The target is a BolA-like protein from Agaricomycetes: MPVSLEALDQALRNALPISHLEIVDQSSGCGESYGVLIVSEAFEGKMTLARHRMVNELLKDQIAQMHAFSQKTLTPKQYVAQQAKEAAPQAGVWILTTSH

We start from this 94-residue minibinder: GPSLEELLRAYIMAPPEEQYAAMARVLREFAPSAGPVVFGDFPEEPPEGMSDEEFIEYRAEEILYQFRVSGLPLDREQTKRIARERLAEVRRAQ

Backbone model:
Amino acid sequence: MPVSLEALDQALRNALPISHLEIVDQSSGCGESYGVLIVSEAFEGKMTLARHRMVNELLKDQIAQMHAFSQKTLTPKQYVAQQAKEAAPQAGVWILTTSH
Amino acid sequence: GPSLEELLRAYIMAPPEEQYAAMARVLREFAPSAGPVVFGDFPEEPPEGMSDEEFIEYRAEEILYQFRVSGLPLDREQTKRIARERLAEVRRAQ
Repeated sequence: MPVSLEALDQALRNALPISHLEIVDQSSGCGESYGVLIVSEAFEGKMTLARHRMVNELLKDQIAQMHAFSQKTLTPKQYVAQQAKEAAPQAGVWILTTSH
Repeated sequence: GPSLEELLRAYIMAPPEEQYAAMARVLREFAPSAGPVVFGDFPEEPPEGMSDEEFIEYRAEEILYQFRVSGLPLDREQTKRIARERLAEVRRAQ
């Protein structure tokens, strides 16, 4: 069964305090490949590998049903800093640019 | 065709926006029956308070982890060597 965007959203919000969340179905709506941008204070004090392991474990059942899963994990401070640097109209989220 | 080392180098050396596709290529060629591609974004430079050597080690561990959970165990020393080359290139571009 394809993984719904709503199920992914719910799983993440149930597991983490979420300040901002972007989920993109990178399989043109087929639910087979997802990219996520997760902004959470739970990532504070954790290096990238620890964040990725945390998310992969939280979503292991959902990821197992996909062909591909991509993530970007930021603290709220990192997200604000990213927004300030990008005076441009688009976010620099690679996940959104790989949805072709 | 290209060797595992050649494709791994292409992935590690790729700019961030090309890294997902490069990783998928390594897995397609060398682990075609593996499960999902599991990818995570990674910083190009050491965060504040981390030495270059610590960052190289950490980057190598991230690569080994991402490939292992995607079905392709990699050689640690080879991966670390290439990660060191990547950071050196990033430094030269500044």

The site combines a target strand, A68 to K72, with a helix running from T48 through N56. The binder pairs its own strand with the first and lays its third helix against the second. Every structure and outcome here is computed, with nothing measured at the bench. All mutations are in the binder, and each variant is compared with its parent, the best design so far.

## Variant 1: G40P/D41V

We begin with G40P/D41V. G40 grazes target H52 and Q71, while D41 hydrogen-bonds to both through its backbone and forms a salt bridge with target K72. This variant is predicted to bind far less avidly than the parent. It cannot be placed reliably on the target. Proline may distort the strand, and valine cannot form the salt bridge, but we can't separate their effects.

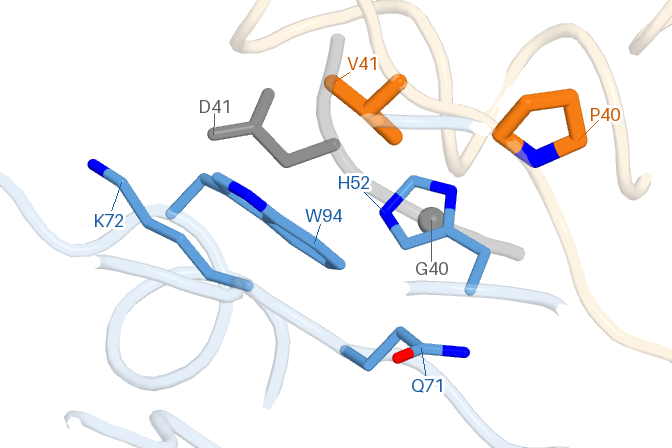
G40P/D41V laid onto the parent's pose near target H52, Q71 and K72, with old side chains gray, new ones orange and target residues blue. Dashes in these pictures mark polar contacts in a single prediction; only those that persist from model to model count as bonds in the text.

## Variant 2: P43K/Y58E

Next is P43K/Y58E. P43 rests on target T48, and Y58 lies against target M47, T48 and L49, hydrogen-bonding to their backbone. The predicted effect on affinity is detrimental. K43 finds no lasting partner, E58 keeps only the bond to target L49, and binder D41 loses its salt bridge. Thinner packing may be responsible, through either mutation.

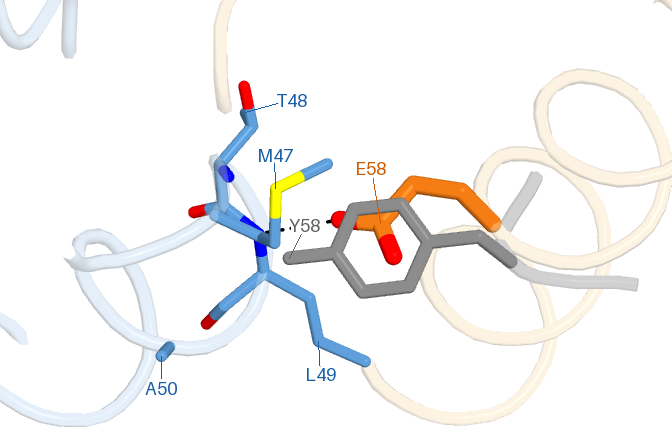
Y58E beside target M47, T48, L49 and A50.

## Variant 3: Y58T

Y58T changes only the tyrosine that covers target M47 to L49. With this mutation, affinity is expected to stay about where it is. Threonine still touches target M47 but makes none of the backbone hydrogen bonds, which suggests that they add little net strength.

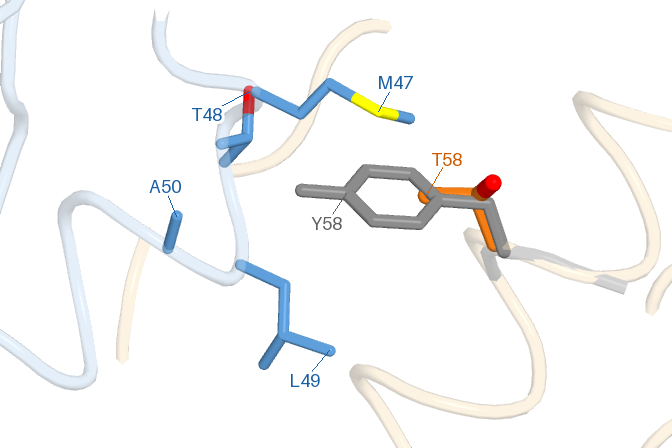
Y58T next to target residues M47 to A50.

## Variant 4: V37H/D41I

Now consider V37H/D41I. V37 pairs with the backbone of target H67 and F69 and leans on target A68; D41 engages target H52, Q71 and K72. The model suggests that these mutations leave affinity much lower than before. No dependable binding arrangement emerges. Histidine may fit poorly in valine's place, or the missing acid may matter more.

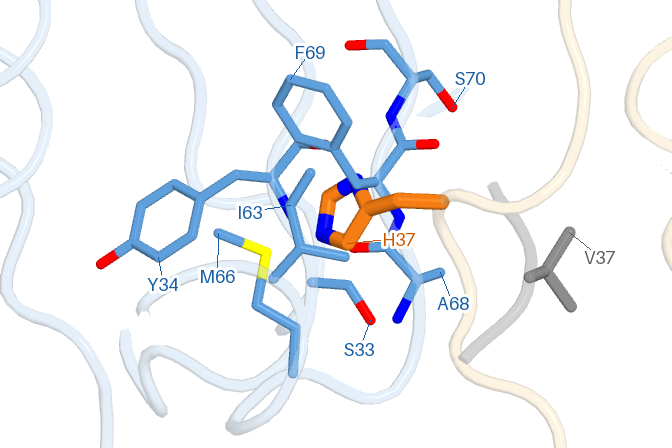
V37H superimposed on the parent's pose, near target I63, M66, A68 and F69.

## Variant 5: P47F/Y58V

P47F/Y58V replaces a proline that just brushes target M47, along with the tyrosine spanning target M47 to L49. In the prediction, the pair seems to leave affinity intact. Both new side chains settle against target M47, so nonpolar contact with that methionine may be an adequate substitute. With no gain, we keep the parent.

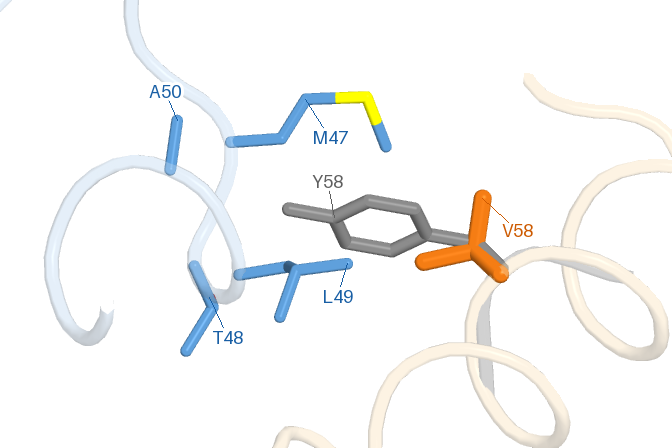
Y58V with target M47, T48, L49 and A50.

## Variant 6: Y58F

Y58F removes just the hydroxyl from the tyrosine that bonds to the target backbone at M47 to L49. This variant probably binds much less strongly, according to the model, and it has no trustworthy placement. Perhaps a large ring is costly beside backbone groups it cannot bond with. But threonine and valine also gave up those bonds, so the contacts alone don't explain this.

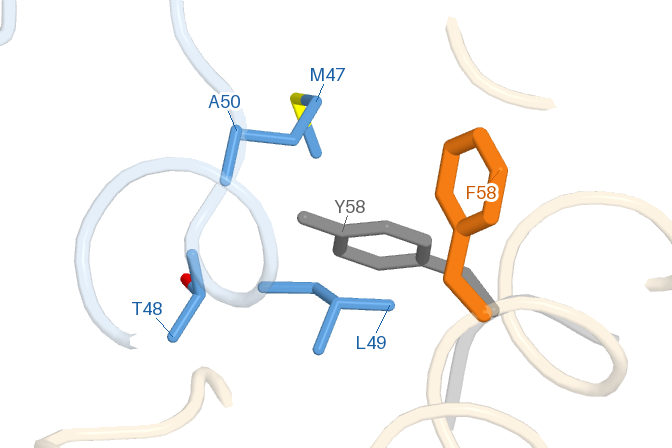
Y58F laid onto the parent's pose beside target M47 to A50.

## Variant 7: E62M/Y65I

Further along the helix comes E62M/Y65I. E62 touches and hydrogen-bonds to target L49 and H52; Y65 lies on target L49 and R53 and bonds to target N56. The variant is expected to bind far less avidly than the parent. The model cannot settle on a complex. Both replacements remove hydrogen-bonding groups, a plausible cause, though either could dominate.

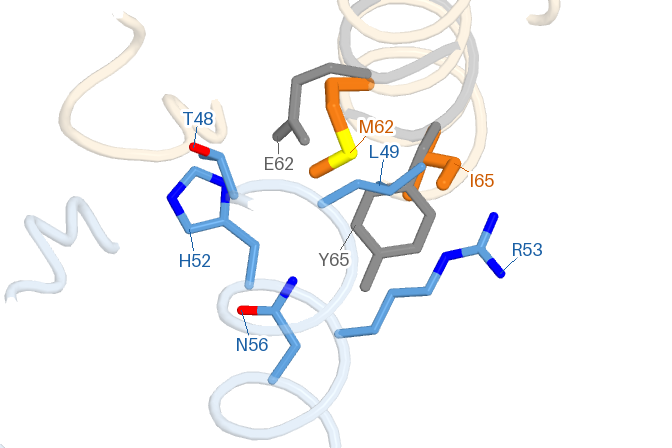
E62M/Y65I overlaid on the parent's pose, with target L49, H52, R53 and N56.

## Variant 8: Y58R

Y58R puts a positive charge where tyrosine meets target M47 to L49. The computed effect on affinity is unfavorable. Arginine retains only the contact with target M47, and binder M50 loses its hold on that residue. The start of a helix generally disfavors positive charge, which may explain the cost at this spot on the target.

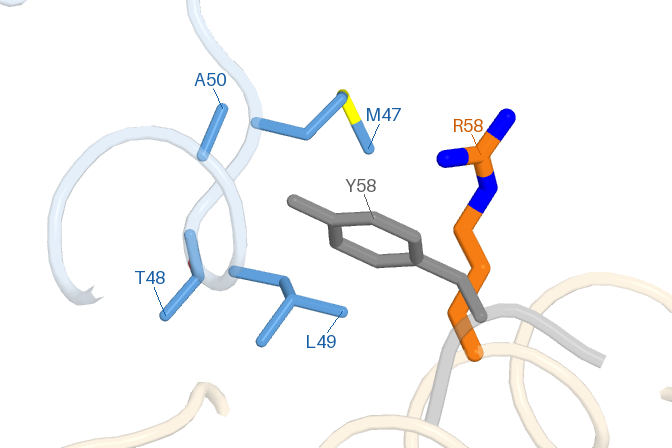
Y58R alongside target M47, T48, L49 and A50.

## Variant 9: E61F

E61F alters a glutamate that only skims target L49. With this mutation, modelled affinity drops sharply. The binding geometry becomes uncertain, and so light a contact doesn't tell us why. The ring might crowd neighboring interface residues, or the glutamate might support the binder's own helix.

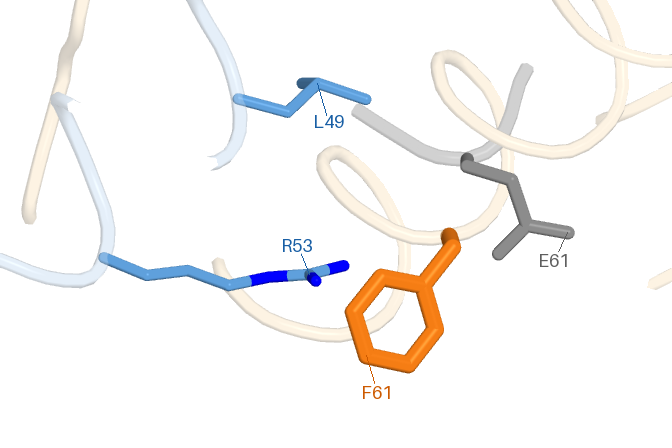
E61F near target L49 and R53.

## Variant 10: F39L/E62R

F39L/E62R involves both halves of the site. F39 pairs with the backbone of target F69 and Q71 and touches target S70, while E62 bonds to target L49 and H52. The model suggests that affinity ends up far lower, and it offers no convincing complex. Reversing the charge near the target helix could be responsible, as could losing the aromatic ring.

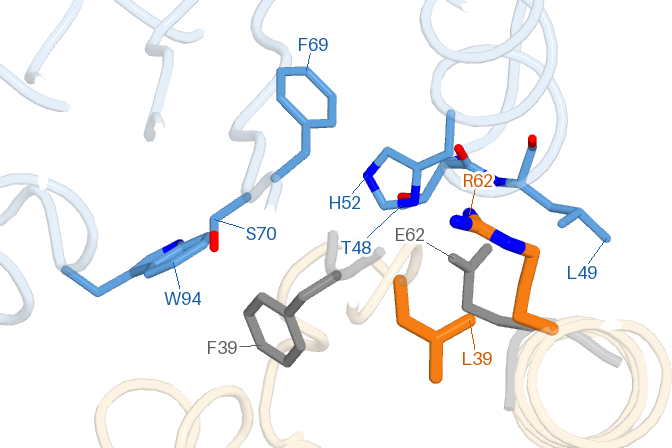
F39L/E62R placed on the parent's pose among target L49, H52, F69 and S70.

## Variant 11: D41E/F42A

D41E/F42A lengthens the acid that pairs with target K72 and trims a ring resting on target T48. Together they seem to enhance predicted affinity greatly, and this becomes our parent. E41 preserves the backbone bonds and salt bridge, A42 hardly reaches target T48, and binder E62 gains a hydrogen bond to that threonine. The longer acid may reach the lysine more comfortably, or removing the ring may let the helices settle together.

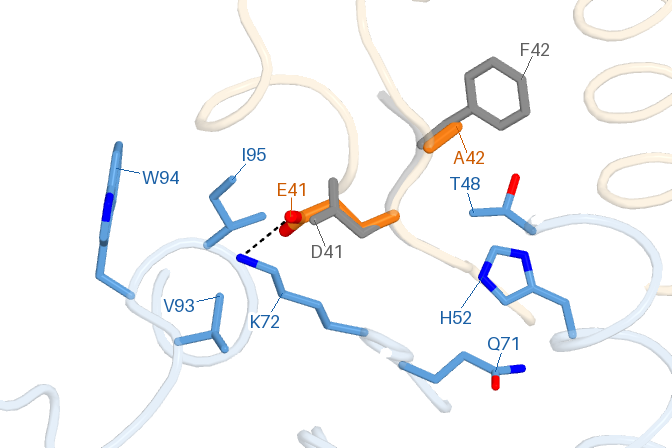
D41E/F42A with target T48, H52, Q71 and K72.

## Variant 12: G40S/Y58E

On that background we take G40S/Y58E. G40 lightly contacts target H52 and Q71. Y58 now rests on target M47 and L49 and bonds to the target backbone at T48 and L49. This variant is predicted to bind much less strongly. S40 presses against both of glycine's neighbors and bonds to target Q71, while E58 keeps the target M47 contact and L49 bond. Binder E62 loses its bond to target T48, possibly reflecting an unfavorable shift.

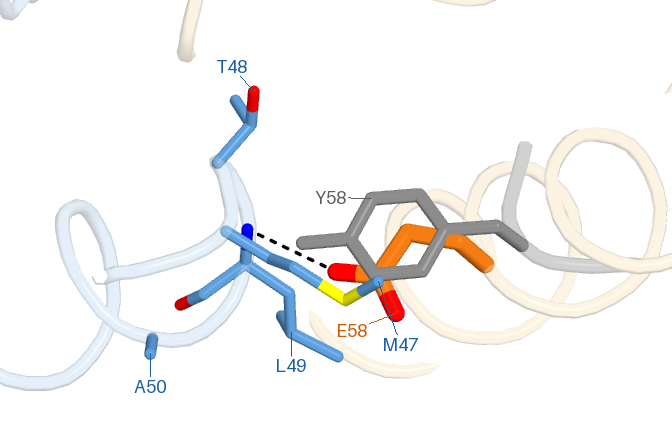
The Y58E mutation of this pair, beside target M47 to A50.

## Variant 13: Y58E

Here Y58E stands alone, replacing the same tyrosine against target M47 to L49. The variant is expected to bind about as well as the parent, which we retain. E58 again touches target M47 and bonds to the backbone of target L49. Binder E62 trades its bonds to target T48 and L49 for one to target H52. This points to G40S as the previous variant's problem, at least in that combination.

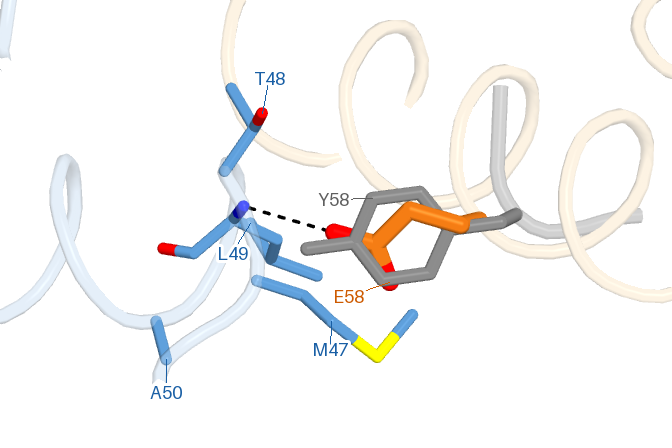
Y58E alone, with target M47, T48, L49 and A50.

## Variant 14: A42H

A42H puts a ring where alanine scarcely meets target T48. The model suggests that this leaves affinity roughly where it was. Histidine makes equally little contact, and elsewhere binder Y20 picks up target T98 while binder Y58 loses its bond to target T48. Position 42 apparently has some latitude, and alanine stays.

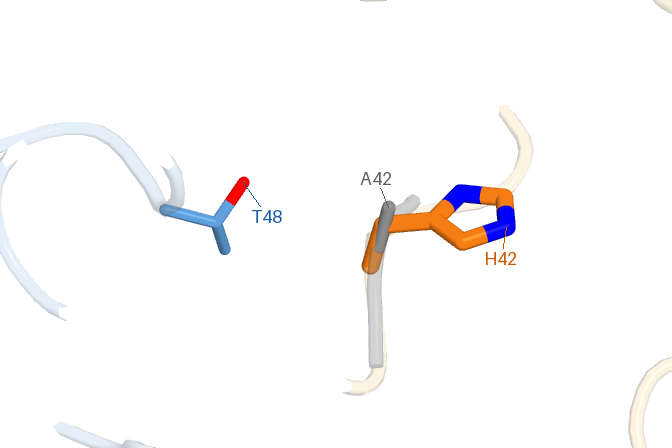
A42H next to target T48.

## Variant 15: Y65L

Y65L replaces the tyrosine that lies across target L49 and R53 and hydrogen-bonds to target N56. It seems to diminish computed affinity severely, leaving no reliable docked structure. Since this is a single mutation, we can infer that the tyrosine matters, whether through its broad ring, its hydroxyl or both.

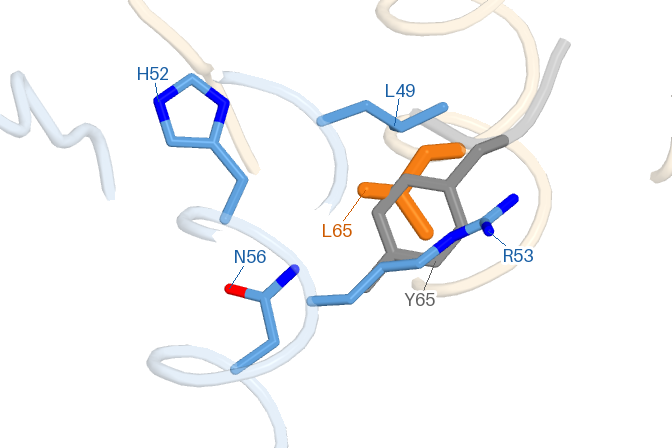
Y65L among target L49, H52, R53 and N56.

## Variant 16: A21Y

In the binder's second helix, A21Y enlarges a residue with no persistent target contact. The variant probably binds about as strongly, by the model's estimate. Tyrosine finds no steady partner either, which likely explains the indifference, and we don't carry it forward.

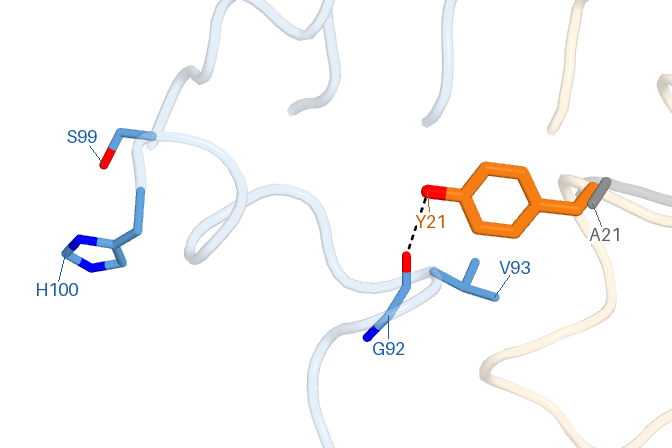
A21Y with target G92, V93, S99 and H100.

## Variant 17: E41R/A42F

E41R/A42F reverses the charge facing target K72 and restores phenylalanine where alanine grazes target T48. This variant is predicted to bind far less avidly than the parent, and its position on the target is unresolved. An earlier parent accommodated F42, so repulsion between arginine and lysine is the stronger suspect, although it isn't tested alone.

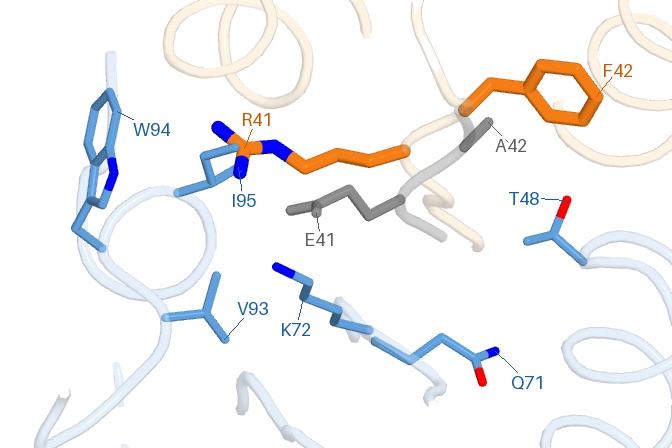
E41R/A42F laid onto the parent's pose near target T48, Q71 and K72.

## Variant 18: G40S/L64M

G40S/L64M changes the glycine that brushes target H52 and Q71, plus a leucine with no stable target contact. The expected effect on affinity is detrimental. Serine again contacts both target residues and bonds to Q71, while binder M64 stays unengaged. We can't exclude an effect of methionine, but glycine's small size or backbone freedom may be worth more than an added hydrogen bond.

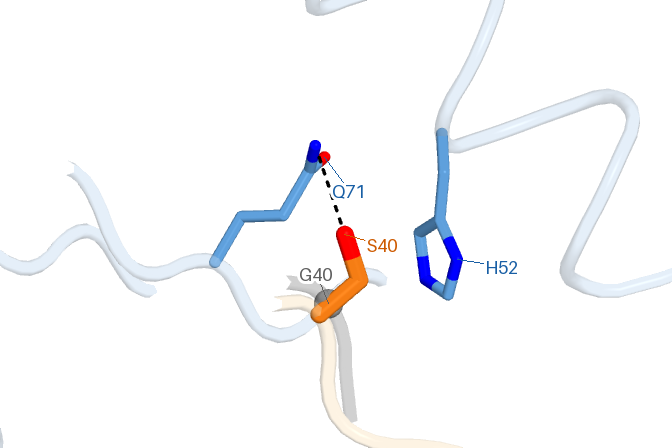
G40S beside target H52 and Q71.

## Variant 19: Y20L

Y20L replaces a tyrosine in the second helix that leans on target A68. With this mutation, affinity is predicted to increase, and we keep it. Leucine sits against target S70 instead, and binder Y58 loses its bond to target T48. The smaller side chain may fit better over the target strand, though the contacts don't establish that.

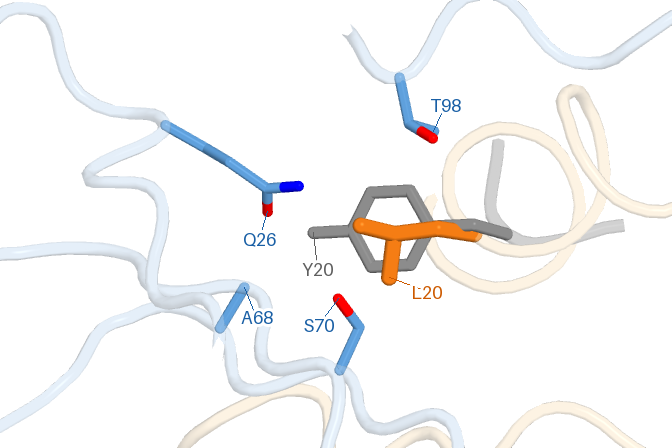
Y20L near target Q26, A68, S70 and T98.

## What this target wants

The best design overall carries Y20L/D41E/F42A and is predicted to bind far more strongly than the start: GPSLEELLRAYIMAPPEEQLAAMARVLREFAPSAGPVVFGEAPEEPPEGMSDEEFIEYRAEEILYQFRVSGLPLDREQTKRIARERLAEVRRAQ

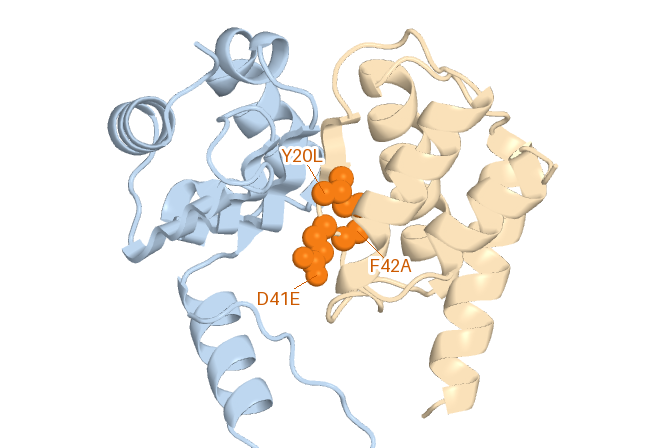
The final complex, with the target pale blue, the binder pale orange and side chains that differ from the start as orange spheres.

Along the target strand, the predictions favor backbone pairing through binder V37, F39 and residue 41, with leucine at binder position 20 against target S70. They favor glycine at binder position 40 and an acid at 41 facing target K72, best as glutamate followed by alanine or histidine. Every variant lacking that glycine or acid fares worse, though each carries a second mutation.

Along the target helix, the predictions favor binder Y65 across target L49, R53 and N56, and glutamates at binder positions 61 and 62, with the evidence for 62 coming only from paired mutations. Binder position 58 accepts tyrosine, threonine, valine or glutamate in at least one background, but arginine and especially phenylalanine are best avoided, as are E61F and Y65L. On this side of the site, the predictions favor caution before trading a polar group for a purely hydrophobic one.